Engineer: The target is a DUF6916 domain-containing protein from the Telluria group: MSTVVSYFQARLGAEFLIAGSALSLVLTEVQPTANPCAFALTFQGPATPELEQQTIILERNGDDAIAIFIVPAGCNSAGMLYHAVFNN

The starting nanobody, numbered sequentially along its chain, is: ELQLVESGGGLVQAGGSLTVSCAASGFTSRIEVMGWSRQAPGKERELVAAILRNGVTYYADTVKGRFTISRDNAKNTLYLQMNSLKPEDTAMYYCAARTNPQIFTLRSDYDYWGQGTQVTVSG

Structure prediction before any mutation:
């Protein structure tokens, strides 16, 4: 992929499977952070299970598998939100 | 610096088994993920298997059920046990490691690579 940020920007609203599970996350935001070299992703997950912060592997047909460290970031009516931060 | 040295490659008959090893030295406590990739002549390097610090493993579809990745943290050694080998598995096998915890692709975004060990499957 050309850059990590451009990969995810192209996939706003896309569903990513968590490898080794039946769970999926939906990418809802790609935004800059206070660190100008870093970007944040927001993923919408289901209300249950609530995932602790951890490294997961995301899968999407046709795409390379991606390791990502997620942190719980609150919840909404659809379920749990998670953030992941990366340098570009 | 982190250094990776593969060993254990060789010639094996189709249907046979082989284990390749990767000895890691240097700043090994910082390793977040290790993996095996392979490259056959004229083809792009492809992910074979990866193992995360927390023990989670991932396998390419082409090797699921036949290959097993494992890591001995006390010896800082990564292993790939390859069973039911096919001629299509013939490739240079590369050990790789990543020390940065950020988002990365398991195929290509490693900070450190070994020089490779050749596996040749005949028949």
């Amino acid at each position: 992929m050309s850059t990590v940020v451009s990969y995810f920007q192209a996939r706003l609203g896309a569903e990513f499977l968590i490898a080794g599970s039946a769970l999926s996350l939906v990418l809802t935001e790609v935004q800059p952070t206070a660190n100008p070299c870093a970007f944040a992703l927001t993923f919408q997950g289901p209300a249950t299970p609530e995932l602790e912060q951890q490294t997961i592997i995301l899968e999407r047909n046709g795409d390379d598998a991606i390791a990502i460290f997620i942190v719980p970031a609150g919840c909404n009516s659809a379920g749990m939100l998670y953030h992941a931060v990366f340098n570009n | 610096e982190l250094q990776l040295v593969e060993s254990g490659g060789g010639l094996v008959q189709a249907g046979g088994s082989l284990t390749v090893s990767c000895a890691a030295s240097g700043f090994t406590s910082r390793i977040e993920v290790m993996g095996w990739s392979r490259q056959a002549p004229g083809k792009e390097r492809e992910l074979v298997a990866a193992i995360l610090r927390n023990g989670v493993t991932y396998y390419a579809d082409t090797v699921k059920g036949r290959f097993t990745i494992s890591r001995d943290n006390a010896k800082n050694t990564l292993y790939l046990q390859m069973n039911s080998l096919k001629p299509e598995d013939t490739a240079m096998y590369y050990c790789a490691a990543r020390t940065n915890p950020q988002i990365f692709t398991l195929r290509s975004d490693y900070d450190y690579w070994g020089q490779g060990t050749q596996v040749t499957v005949s028949g």

Analyst: All structures and binding outcomes here are computer predictions, with designs judged by a model's scoring of the interface rather than by measurement.

Engineer: What does Leu106Met in the binder's CDR3 do?

Analyst: The score is essentially unchanged, so the starting design remains the parent. Leucine lies against target Ile57 and Ala65, with a main-chain hydrogen bond to Ala65. Methionine, also hydrophobic but more flexible, keeps these and adds contacts with target Ala67 and Asp64, to no evident benefit.

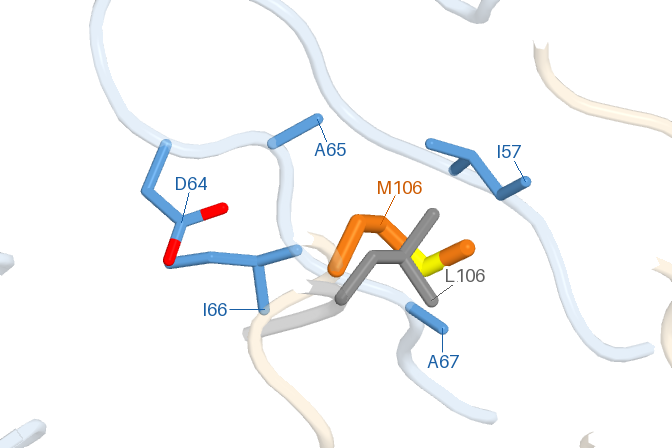
Leu106Met near target Ile57, Ala65 and Ala67, with the old side chain gray, the new one orange and target residues blue. Each close-up shows one of several predicted models, with close polar atoms joined by dashes; the text follows the consensus of the predictions, so the two can differ.

Engineer: And Thr105Phe + Arg107Phe, in the same loop?

Analyst: That design ties with the parent. Binder position 105 trades target Met1 for Val4, Tyr7 and Ile66, while 107 still touches target Asp64 but loses its salt bridge. The added nonpolar contact may offset the lost charge pair.

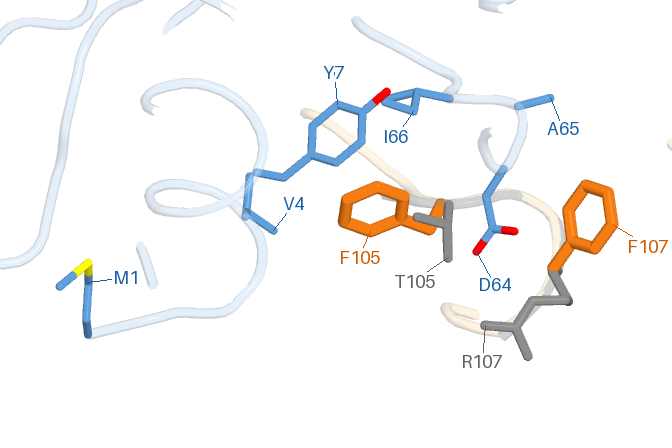
Thr105Phe + Arg107Phe with target Met1, Val4, Tyr7, Asp64 and Ile66.

Engineer: What about Thr105Gln + Asp109Gly?

Analyst: The modelled interaction holds steady. Binder Gln105 stays against target Asp64 but leaves Met1. Binder position 109 has no lasting target contact before or after, which may be why losing its charge is tolerated.

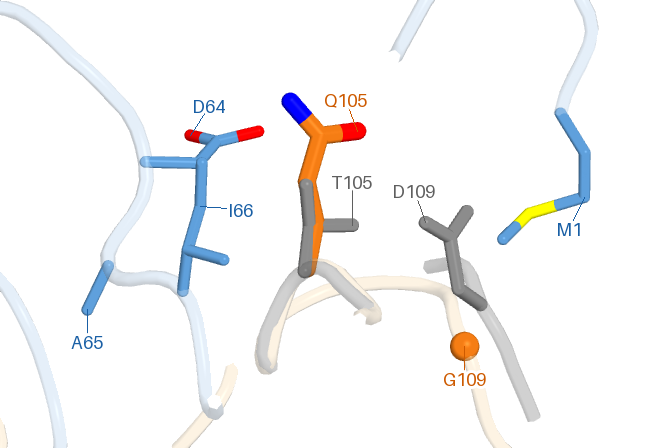
Thr105Gln + Asp109Gly with target Met1, Asp64, Ala65 and Ile66.

Engineer: How does Ile103Thr + Tyr110Ser fare?

Analyst: It is far inferior by the score, and the nanobody cannot be placed reliably. In the parent, Ile103 fills a hydrophobic patch formed by the target's helical Val4 and Phe8 and strand residues Ile66, Ile68 and Phe86. Smaller, polar threonine probably suits that patch poorly. Binder Tyr110 has no stable target contact but might support CDR3, so either swap could contribute.

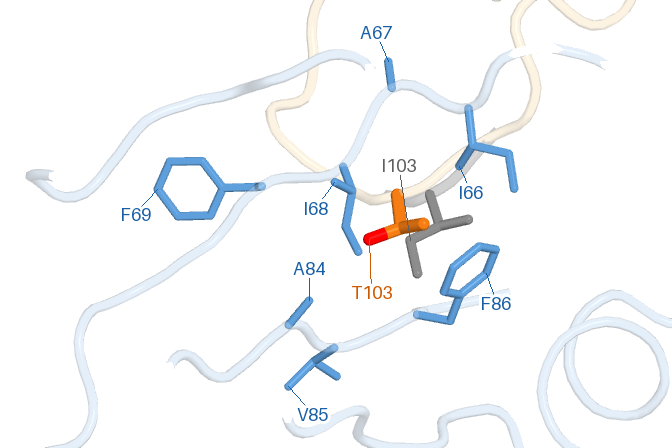
Ile103Thr with target Ile66, Ile68 and Phe86.

Engineer: What happens with Leu106Lys?

Analyst: The modelled interaction gets weaker, with no dependable pose. Lysine likely brings a charge that prefers water to the nonpolar spot that leucine covers on target Ile57 and Ala65.

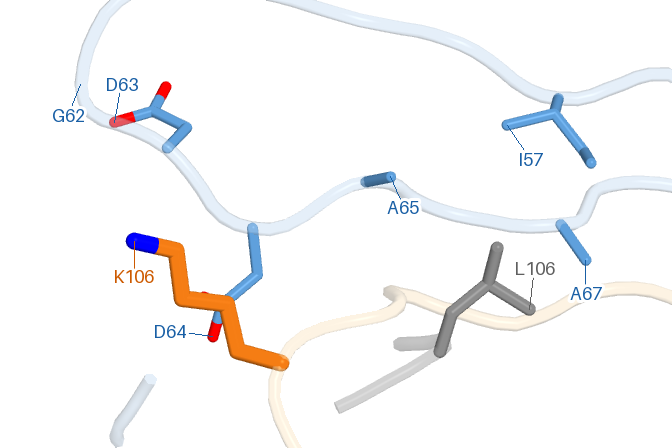
Leu106Lys laid onto the parent's pose, near target Ile57, Asp64 and Ala65.

Engineer: And Ile103Met?

Analyst: It scores about level with the parent. Methionine reaches the same target residues as isoleucine: Val4, Phe8, Ile66, Ile68 and Phe86. The patch seems to accept another hydrophobic shape of similar size.

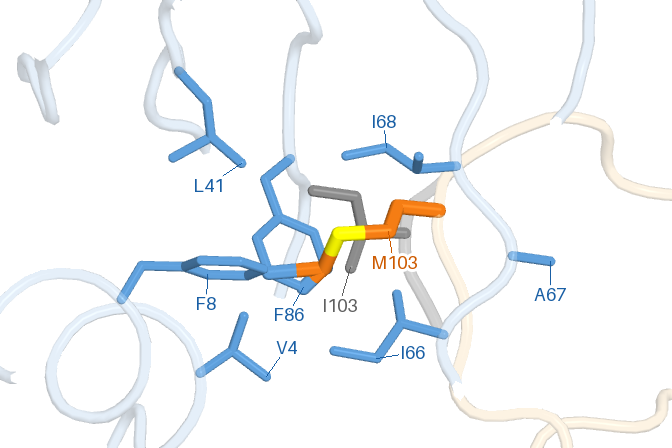
Ile103Met among target Val4, Phe8, Ile66, Ile68 and Phe86.

Engineer: What comes of Gln102His + Thr105Ile?

Analyst: There is no real change in the score. Binder Gln102 rests on target Asn87 and hydrogen-bonds to its backbone, whereas histidine only grazes Asn87 and Ala67. Binder Ile105 keeps target Asp64 and loses Met1. That hydrogen bond looks dispensable, at least in this combination.

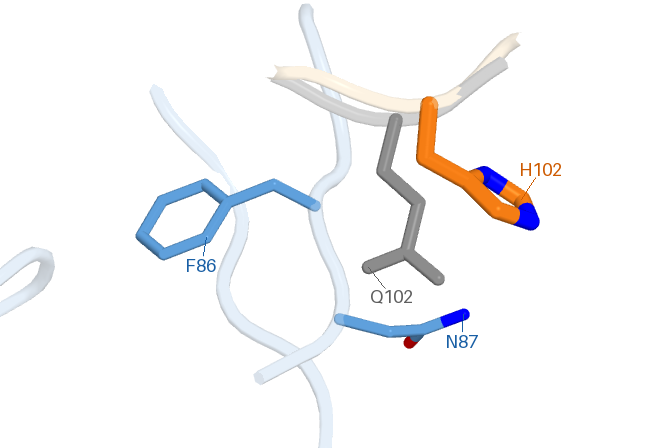
Gln102His beside target Phe86 and Asn87.

Engineer: How about Val33Leu + Arg107Phe, which brings in CDR1?

Analyst: By the score it is inferior, and its placement is uncertain. Phenylalanine cannot form arginine's salt bridge to target Asp64, yet that swap is tolerated alongside Thr105Phe. Binder Val33 has no consistent target contact. Leucine there may disturb the nanobody's own packing, or Phe105 may compensate in the earlier pair; the contacts don't settle it.

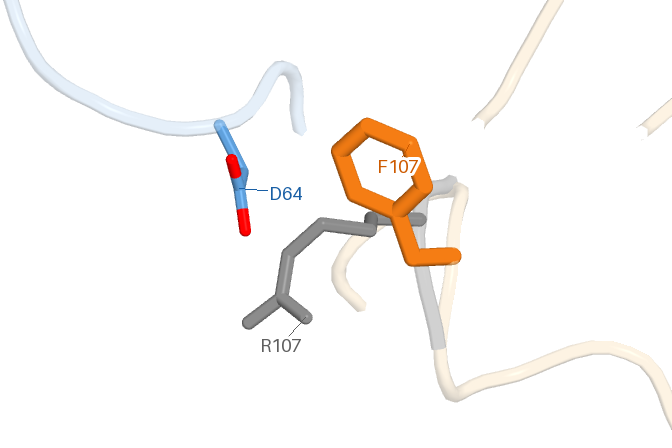
Arg107Phe beside target Asp64.

Engineer: What does Leu106Tyr give?

Analyst: A much weaker modelled interaction, without a trustworthy pose. The bulky ring probably cannot fit against target Ile57 while the binder's backbone stays bonded to target Ala65.

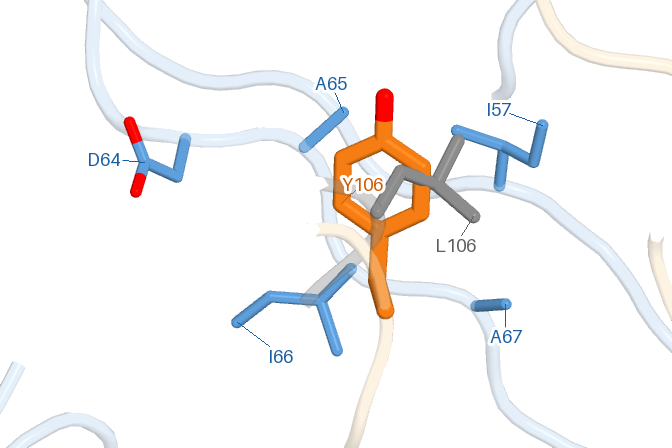
Leu106Tyr with target Ile57, Ala65 and Ala67.

Engineer: And Leu106Ile + Arg107Ala?

Analyst: This design is inferior by the score, and no reliable arrangement emerges. Isoleucine branches nearer the backbone than leucine and may fit target Ile57 and Ala65 less well, while alanine gives up the salt bridge to target Asp64. The two effects cannot be separated.

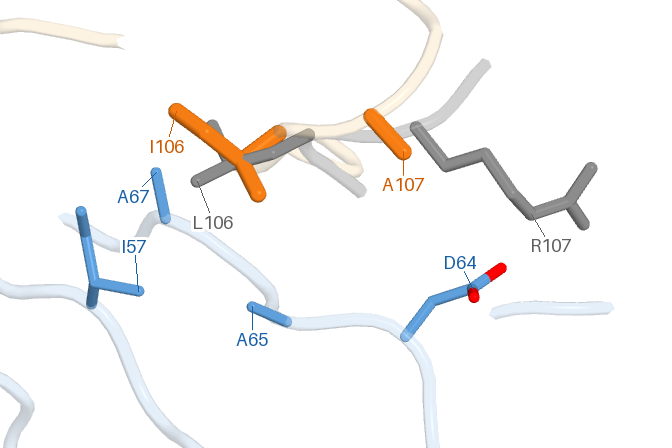
Leu106Ile + Arg107Ala with target Ile57, Asp64 and Ala65.

Engineer: Where does Leu106His land?

Analyst: Below the parent, with a weaker modelled interaction. Its contacts are uncertain, but a rigid, polar ring is plausibly a poor substitute for leucine against target Ile57 and Ala65.

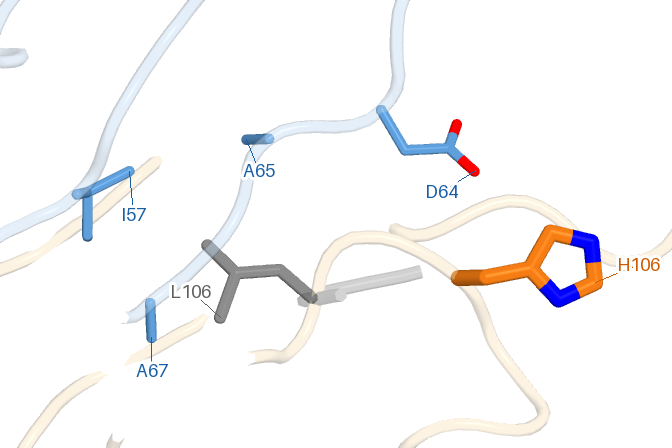
Leu106His laid onto the parent's pose, near target Ile57 and Ala65.

Engineer: What about Thr105Arg?

Analyst: It is superior by the score and becomes the parent. Threonine sits against target Met1 and Asp64, whereas arginine only brushes Met1, Thr3, Val4, Ala65 and Ile66. Binder Gln102 also loses its packing against target Asn87, so the contacts don't explain the gain. Extra positive charge near target Asp64 might help, though no new salt bridge appears.

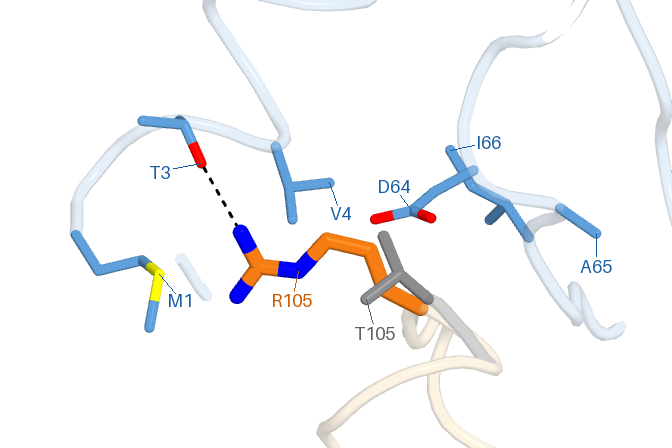
Thr105Arg with target Met1, Thr3, Val4 and Asp64.

Engineer: How does Ile103Leu do on that parent?

Analyst: The score hardly moves, and the swap is not kept. In this parent, Ile103 touches target Val4, Phe8, Ile68 and Phe86. Leucine keeps those and adds Ile66, again suggesting that similarly sized hydrophobic residues serve about equally here.

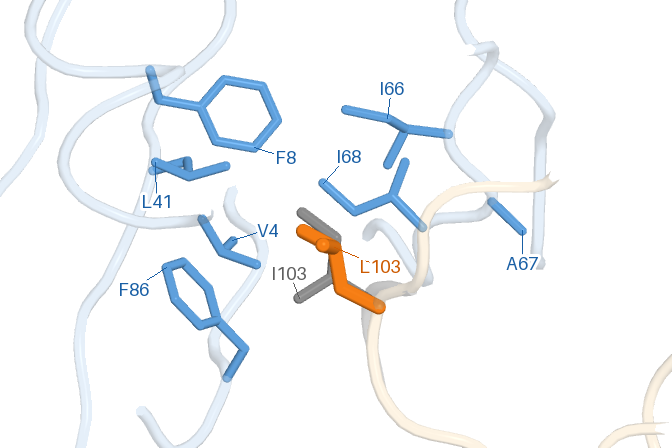
Ile103Leu among target Val4, Phe8, Ile66, Ile68 and Phe86.

Engineer: What happens with Leu52Thr + Val56Ile in CDR2?

Analyst: The modelled interaction gets much stronger, and both swaps join Arg105 in the parent. Binder Thr52 retains leucine's contacts with target Thr55 and Ile57 but releases target Ile56. At binder position 56, valine only skims target Ala19, while the larger isoleucine settles against both Ala19 and target Ile56.

Elsewhere, binder Glu32 gains a hydrogen bond to target Thr55, binder Asn54 meets target Gln54, and binder Tyr58 reaches target Ala19. Shrinking one side chain while enlarging its neighbour may seat CDR2 better along the target strand, but the credit belongs to the pair.

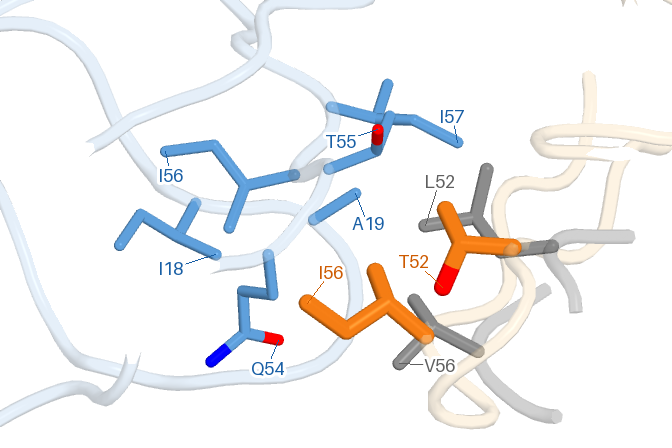
Leu52Thr + Val56Ile with target Ala19, Gln54, Thr55, Ile56 and Ile57.

Engineer: And Ile103Leu + Phe104Met?

Analyst: The score rates it superior, so it takes over as parent. Binder Leu103 again adds target Ile66. Binder Met104 does what phenylalanine does, lying against target Ala67 and sharing a main-chain hydrogen bond with it. Ile103Leu alone is neutral on the previous parent, which hints at a role for methionine or the combination, but the changed CDR2 prevents a clean comparison.

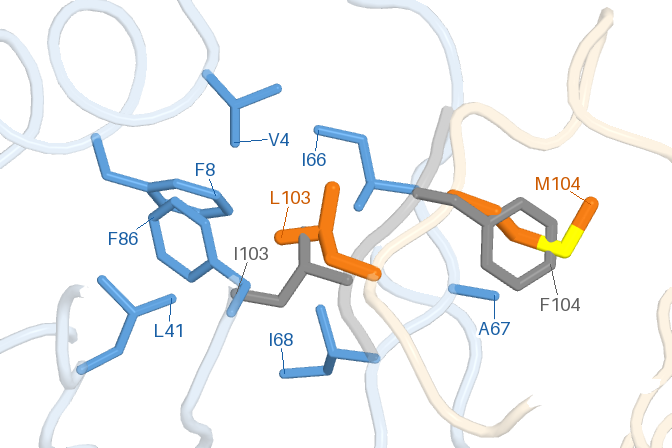
Ile103Leu + Phe104Met with target Val4, Phe8, Ile66, Ala67 and Phe86.

Engineer: What does Leu106Glu do?

Analyst: It makes the modelled interaction far weaker, so the parent stands. Glutamate loses the contacts with target Ile57 and Ala65, including the backbone bond, and merely grazes target Val4 as the nanobody shifts. Binder Leu103 leaves target Val4 and Phe8, and binder Ile56 leaves target Ile57. A new salt bridge from binder Lys64 to target Glu59 and contact between binder Met104 and target Phe86 don't compensate. As with lysine, the likely cause is the cost of burying a charge on a nonpolar surface.

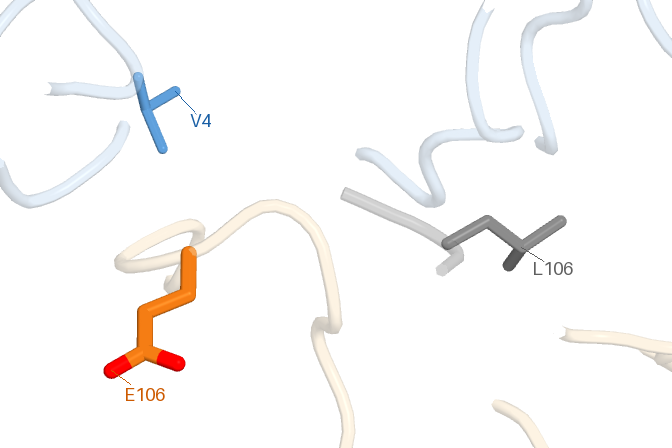
Leu106Glu near target Val4, with the parent laid onto the new pose.

Engineer: Which design is best overall?

Analyst: The one carrying Leu52Thr + Val56Ile + Ile103Leu + Phe104Met + Thr105Arg. It is far superior to the start by the score, and its interface is predicted with confidence: ELQLVESGGGLVQAGGSLTVSCAASGFTSRIEVMGWSRQAPGKERELVAAITRNGITYYADTVKGRFTISRDNAKNTLYLQMNSLKPEDTAMYYCAARTNPQLMRLRSDYDYWGQGTQVTVSG

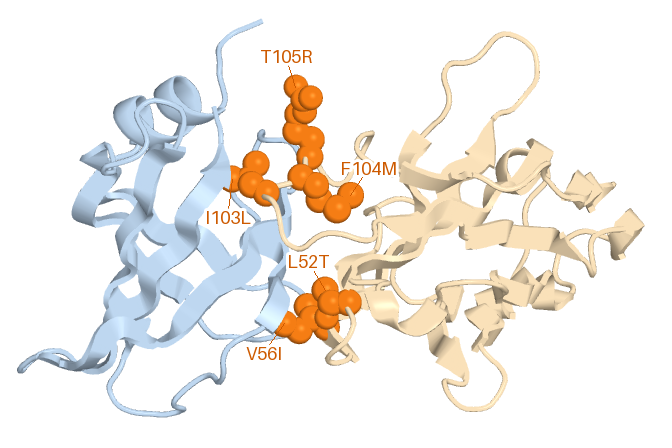
The final complex, with the target pale blue, the binder pale orange and side chains that differ from the start as orange spheres.

Engineer: What does this target want from a binder?

Analyst: The predictions favor a CDR3 whose backbone at 104 and 106 pairs with target Ala67 and Ala65, supported by hydrophobic side chains. Binder 103 suits leucine, isoleucine or methionine in the patch around target Phe8 and Phe86. Binder 106 suits leucine or methionine against target Ile57. Methionine at 104 is favored together with Leu103. Binder 105 tolerates varied residues, with arginine preferred, and Arg107 supplies a salt bridge to target Asp64, though it is not always needed.

In CDR2, the predictions favor small Thr52 paired with hydrophobic Ile56, which join binder Tyr58 in covering target Ala19 and the strand around Ile57.

They argue against charged or aromatic side chains at binder 106. They also disfavor Ile103Thr + Tyr110Ser, Val33Leu + Arg107Phe and Leu106Ile + Arg107Ala, although those warnings apply only to the pairs.